User: The target is ribosomal-protein-alanine acetyltransferase from an unclassified Mycoplasma.

Target sequence: MIKEIAKEKVINIFNIDEIDSPFRKYFCYEEEDILGYFCIDIIYEKIELVNIFVKNEYRNRKIGTFMLKYLIDFARNNNIYNITLEVDENNIYAIKLYEKCGFIKKAIRKNYYNNSDGILMELII

Starting nanobody, numbered sequentially along the chain: QVQLVESGGGLVQAGGSLRLSCAASGFTYRIYIMAWYRQAPGKEREWVAAIIVRGGIIKYADSVKGRFTISRDNAKNTVYLQMNSLKPEDTAVYYCYVQGWGKYWGQGTQVTVSA

Folding the sequences together gives this model.
């Protein structure tokens, strides 16, 4: 089940280091335990996907796909025009997940990450 | 090339005021958010005030409500932070933040509030 949760609970479970925002919302994927989370910033008709993470031992169970499809449905139901994100070019797992869900590479920021480029991706709803 | 240039920091006594400015240039896409963050020594960077450019929605951290005012000059892509009734705990490096296509940070400007 996917549901919104408090930032403090995400920090306690996943030890996150994202800089906070007044527009931020956190969501989790929960079975018996919380197995993954994602966080977004909502700005009128635009969503920024800030992070998405699945515990390593639970990868290849389509949890990331579930969370991303939930976000896309959330966006449709809330009159969102687009979802954008930034991803490390070396994060092949995440890039494949985003492309499978319809995100398109739109721009490259050279050396945005330590020793690698950042890729800006977009899904228009 | 995107540039964010902060100014207006300095040393001030408690109860005093400062006005920070951040000029944003080099953006080829819409700017969605302009904001101020701060980072005190040994602490995490925290948001202080933010403005959603479209519609002009403004948010403040509880610790600064009633004392700080964020505003922007639409014609110049410049955001301001008017800081009144300053307290020693407001001492920090203040960072300009702009979100458009991508997230951008300024270099920071030091604000020091003496007792």

Advisor: All structures and binding outcomes here are computed predictions, not assay results.

User: The first step is I52→L, in the nanobody's CDR2. What happens?

Advisor: Predicted binding is essentially unchanged, so the starting design remains the baseline. I52 packs against the target's F23, I43 and Y44. Leucine keeps F23 and Y44, which appears to be enough.

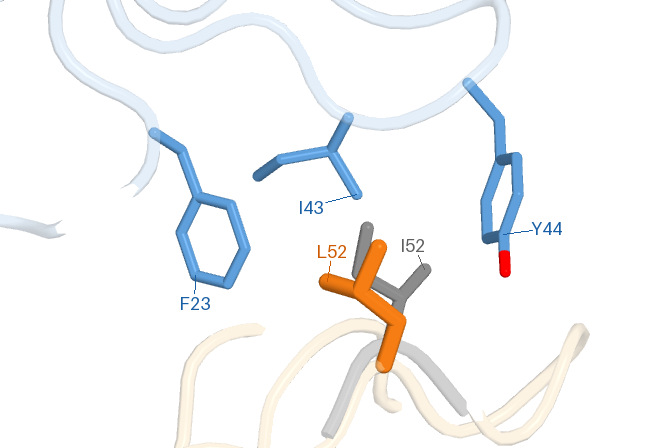
I52→L beside F23, I43 and Y44, with the old side chain gray, the new one orange and target residues blue. Throughout, dashed lines are the polar contacts of just the one model drawn; the description keeps to bonds found in a majority of the models.

User: What about Y104→R, in CDR3?

Advisor: This is predicted to diminish binding sharply, and the baseline stays. Y104 lies against the target's R109, whereas the arginine variant yields no reliable pose. Trading a ring for a positive charge beside another arginine may be the cause.

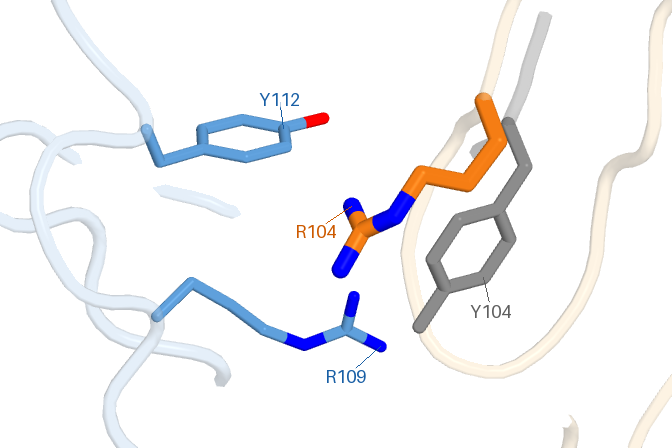
Y104→R near the target's R109 and Y112.

User: And its neighbor, K103→Y?

Advisor: The variant is predicted to bind worse, so lysine stays. K103 forms salt bridges with the target's E48 and E86. Tyrosine rests on E48 and keeps the backbone hydrogen bond to R109, but loses both bridges, which likely explains the drop. The binder's W47 also loses contact with target S21.

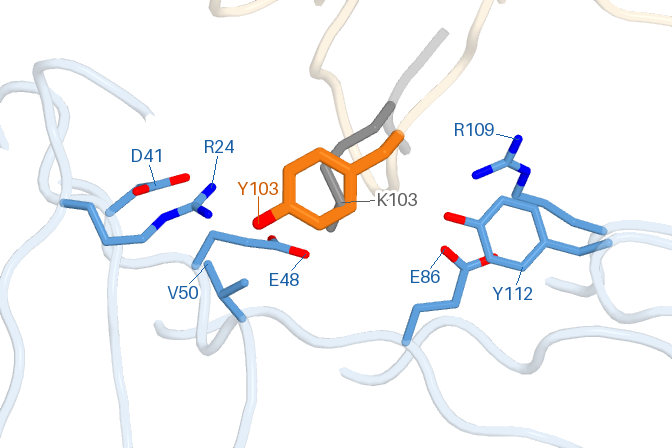
K103→Y with the target's E48, E86 and R109.

User: How does K103→R compare?

Advisor: Predicted binding is about level, leaving the baseline as it is. Arginine preserves both salt bridges and adds packing on the target's V50 and backbone hydrogen bonds to E86 and Y112. These extras bring no clear gain, suggesting that the charge matters most.

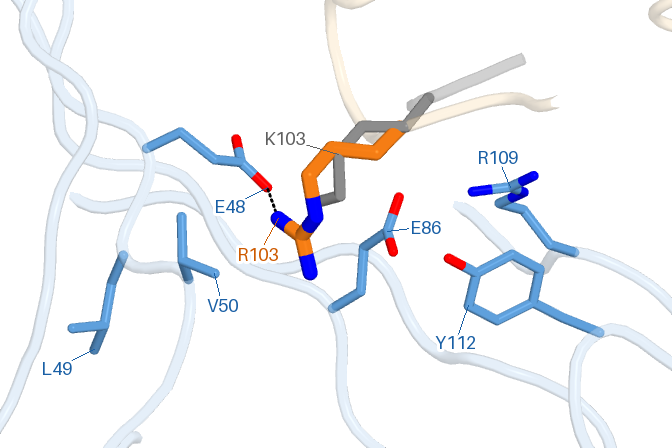
K103→R among the target's E48, V50, E86, R109 and Y112.

User: What does Y104→W do?

Advisor: It makes little difference to predicted binding and is not adopted. Tryptophan lies against the target's R109 as tyrosine does. Aromatic faces pair well with arginine's flat, charged end, and either ring seems to serve.

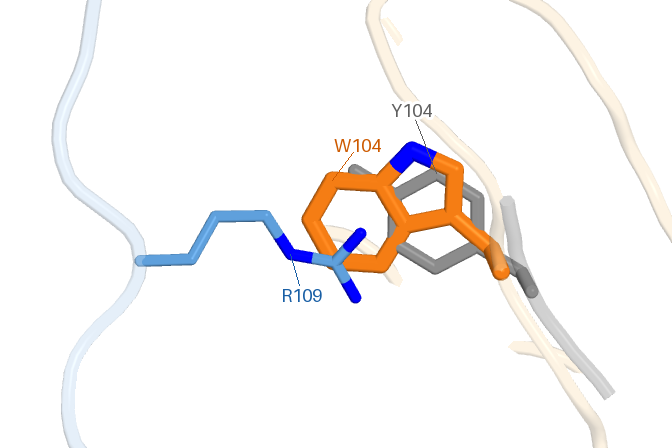
Y104→W beside the target's R109.

User: And W101→K, also in CDR3?

Advisor: Predicted binding is far weaker, so tryptophan remains. W101 packs on the target's K106 and E122, while the lysine variant cannot be placed with confidence. Lysine could in principle pair with E122, but it probably misses the ring's broad surface and may be repelled by K106.

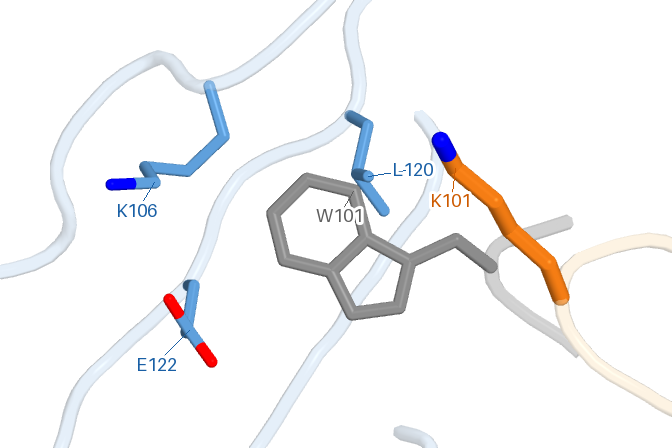
W101→K near the target's K106, L120 and E122.

User: What happens with R54→T, in CDR2?

Advisor: The variant is predicted to bind about as well, and the baseline holds. R54 packs on the target's Y44, makes a backbone hydrogen bond to it and forms a salt bridge with E45. Threonine only grazes Y44, so those interactions appear dispensable.

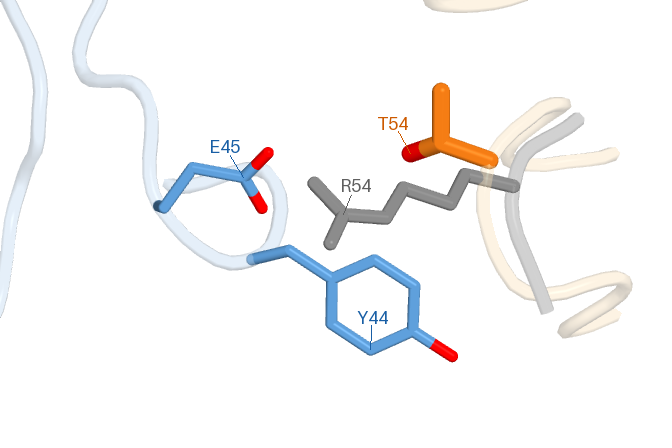
R54→T beside the target's Y44 and E45.

User: What about I33→V, in CDR1?

Advisor: This swap is predicted to boost binding, and it enters the baseline. Both side chains pack on the target's F23 and I43, so the contacts do not explain the gain. Valine, one carbon smaller, may simply fit this hydrophobic patch more comfortably.

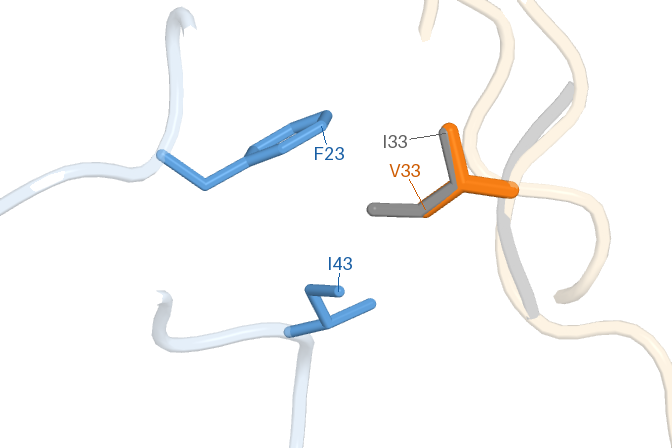
I33→V against the target's F23 and I43.

User: And Y32→P, next door?

Advisor: Predicted binding is weaker, so tyrosine is kept. Y32 packs on the target's K46, whereas proline makes no lasting contact, and a new contact between binder Q99 and target I43 does not compensate. Proline also restricts the backbone, which could disturb CDR1.

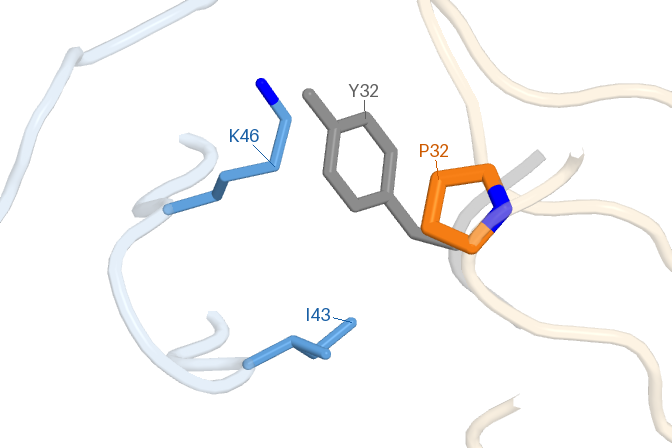
Y32→P near the target's I43 and K46.

User: How does R54→S fare?

Advisor: There is no real change in predicted binding, or to the baseline. Serine packs on the target's Y44 but gives up the hydrogen bond and the E45 salt bridge. As with threonine, the bridge seems to be worth little, perhaps because water competes for the charges.

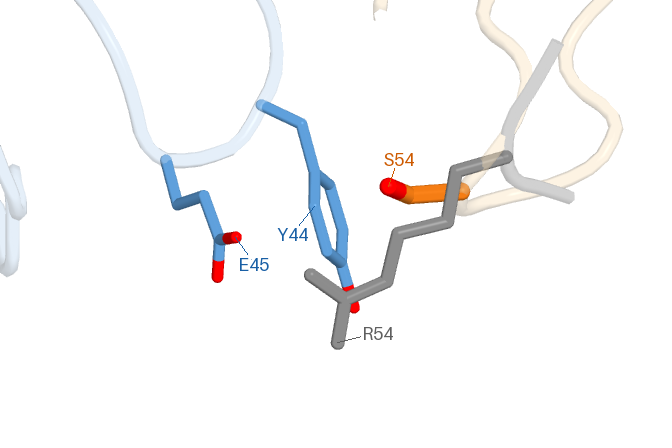
R54→S beside the target's Y44 and E45.

User: What about G55→F, in the same loop?

Advisor: Predicted binding stays much the same, and glycine remains. G55 only brushes the target's Y44. Phenylalanine packs against it, but the binder's R54 stops doing so, so one contact seems merely to replace another.

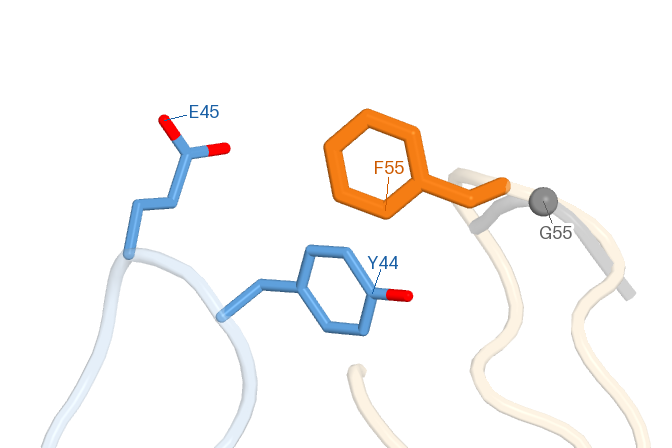
G55→F near the target's Y44 and E45.

User: What does W101→F do?

Advisor: The variant is predicted to bind better and becomes the baseline, alongside V33. Tryptophan here packs on the target's K106, L120 and E122. Phenylalanine keeps these and adds T84, while the binder's K103 gains packing on target E48. The smaller ring may settle more closely against these strands.

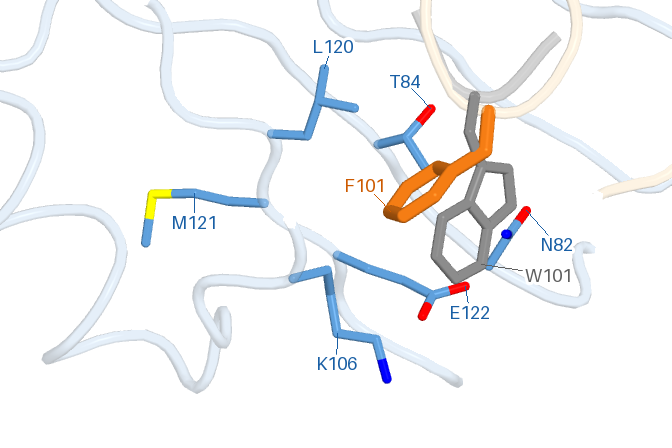
W101→F with the target's T84, K106, L120 and E122.

User: And K103→H?

Advisor: It is predicted to diminish binding, so lysine stays. Histidine packs on and hydrogen-bonds to the target's E48 and retains the backbone bonds to E86 and R109, but forms neither salt bridge. Being mostly uncharged at neutral pH, it probably shares tyrosine's shortcoming.

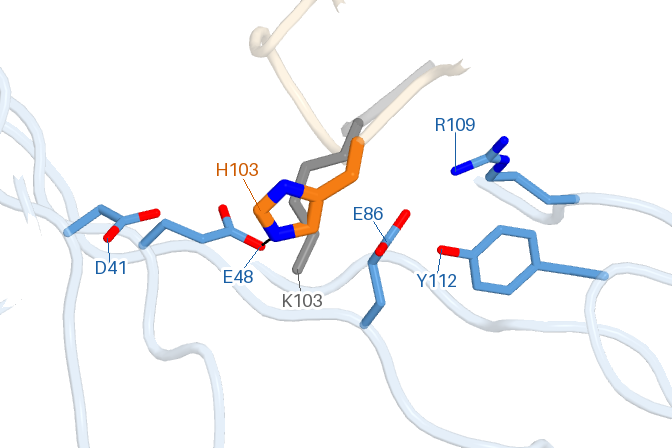
K103→H among the target's E48, E86 and R109.

User: What about Y29→F, in CDR1?

Advisor: Predicted binding is much weaker, and the swap is dropped. Y29 has no consistent contact with the target, yet removing its hydroxyl leaves no trustworthy pose. The contacts do not explain this, though the hydroxyl might help shape the loop.

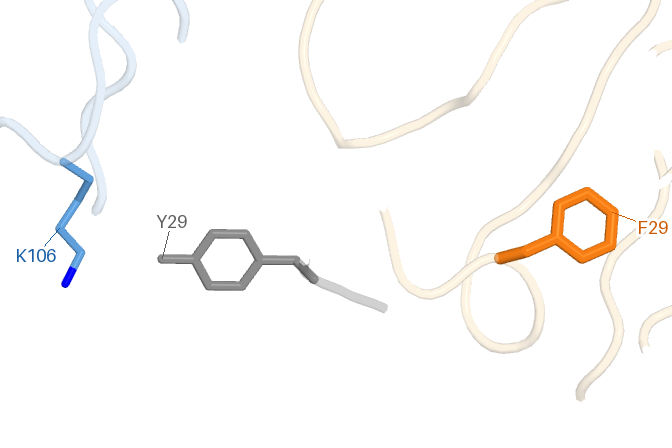
Y29→F, laid onto the earlier design's pose, with the target's K106.

User: How about G102→A, in CDR3?

Advisor: Predicted binding hardly moves, so glycine is retained. G102 skims the target's E86, R109 and L120. Alanine packs on L120, and binder Y32 picks up target I43, but binder K103 loses its salt bridge to E86. These changes may cancel out.

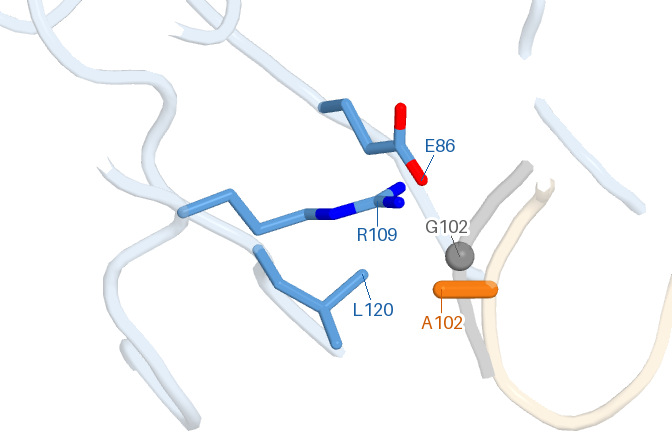
G102→A near the target's E86, R109 and L120.

User: And I52→Y?

Advisor: This variant is predicted to bind worse and is set aside. Tyrosine touches the target's F23 and Y44, just as isoleucine does in this baseline. The binder's Y32 and Q99 gain contact with target I43, but its K59 loses F23. Since leucine is tolerated, the bulkier ring may be crowding the patch.

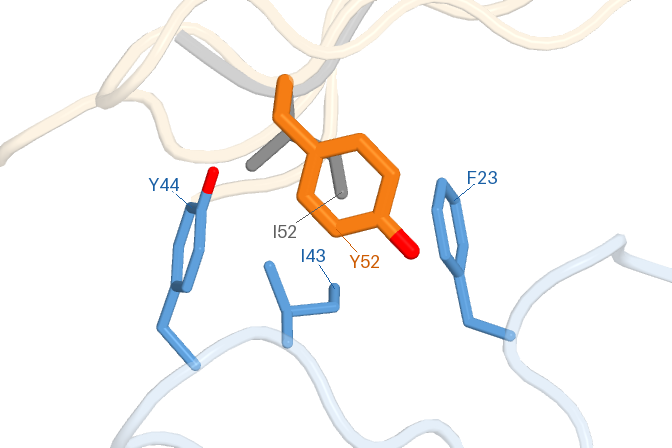
I52→Y beside the target's F23, I43 and Y44.

User: What happens with Y104→D?

Advisor: Predicted binding is weaker, so tyrosine stays. Aspartate replaces packing on the target's R109 with a salt bridge to it. Elsewhere, binder G100 gains a backbone hydrogen bond to target K46, while binder K103 loses one to E86. Taken with the arginine and tryptophan results, this suggests that a ring suits position 104 better than either charge.

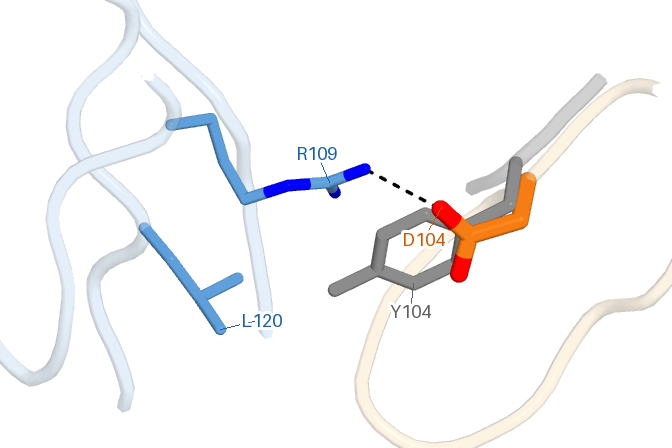
Y104→D near the target's R109 and L120.

User: What about Q99→Y, in CDR3?

Advisor: Predicted binding is stronger, and Y99 joins V33 and F101 in the baseline. Glutamine makes only glancing contact with the target's I43, K46 and E48. Tyrosine packs on all three and hydrogen-bonds to K46, E48 and T84. A ring with a polar tip likely suits this mixture of hydrophobic and polar surface.

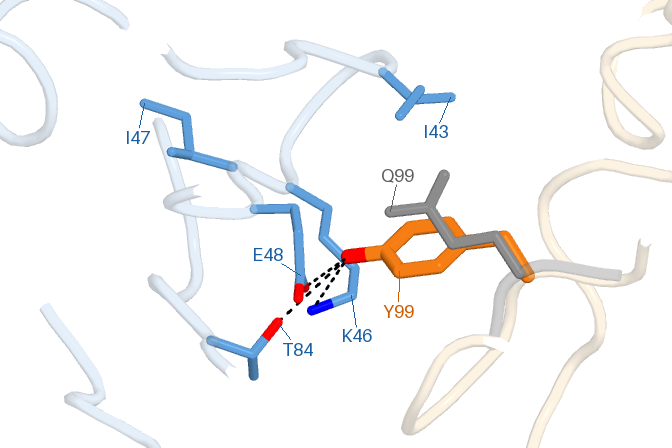
Q99→Y among the target's I43, K46, E48 and T84.

User: And F101→Y?

Advisor: It is predicted to bind about equally well, so phenylalanine remains. Tyrosine keeps the packing on the target's K106, L120 and E122 and adds a hydrogen bond to E122. However, it loses T84, and the binder's K103 loses its bridge to E86, which may offset the new bond.

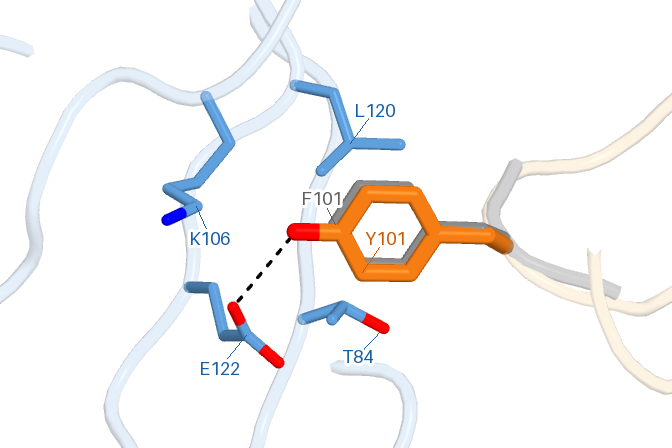
F101→Y with the target's T84, K106, L120 and E122.

User: Which design comes out best overall?

Advisor: The one carrying I33→V/Q99→Y/W101→F, which is predicted to bind far better than the starting nanobody and has a confidently modelled interface.

Its sequence is: QVQLVESGGGLVQAGGSLRLSCAASGFTYRIYVMAWYRQAPGKEREWVAAIIVRGGIIKYADSVKGRFTISRDNAKNTVYLQMNSLKPEDTAVYYCYVYGFGKYWGQGTQVTVSA

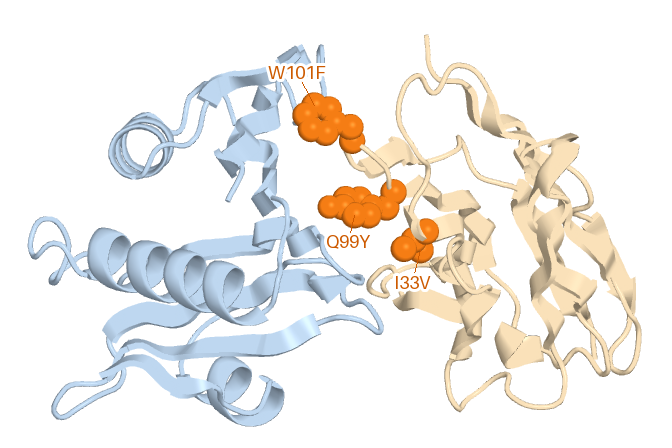
The final complex, with the target pale blue, the binder pale orange and side chains that differ from the start as orange spheres.

User: So what does this target want from a binder?

Advisor: The predictions favor well-fitted rings and a positive charge in CDR3. That means tyrosine at binder position 99 against the target's I43, K46, E48 and T84, phenylalanine or tyrosine at 101 against K106, L120 and E122, and tyrosine or tryptophan at 104 against R109. Position 103 wants lysine or arginine facing the target's E48 and E86.

Around the target's F23, the predictions favor modest aliphatic side chains: valine at binder position 33 and isoleucine or leucine at 52. Binder positions 54, 55 and 102 tolerate the swaps tried, without gain. The framework's Y37, R45, W47 and W105, together with K59, cover the target loop from I19 to F23, although no swap tests their importance.

The changes to avoid are lysine at binder position 101, arginine or aspartate at 104, tyrosine or histidine at 103, tyrosine at 52, proline at 32 and phenylalanine at 29. Added contacts alone are no guarantee of stronger predicted binding, and at both 33 and 101 the predictions favor a somewhat smaller side chain of the same character.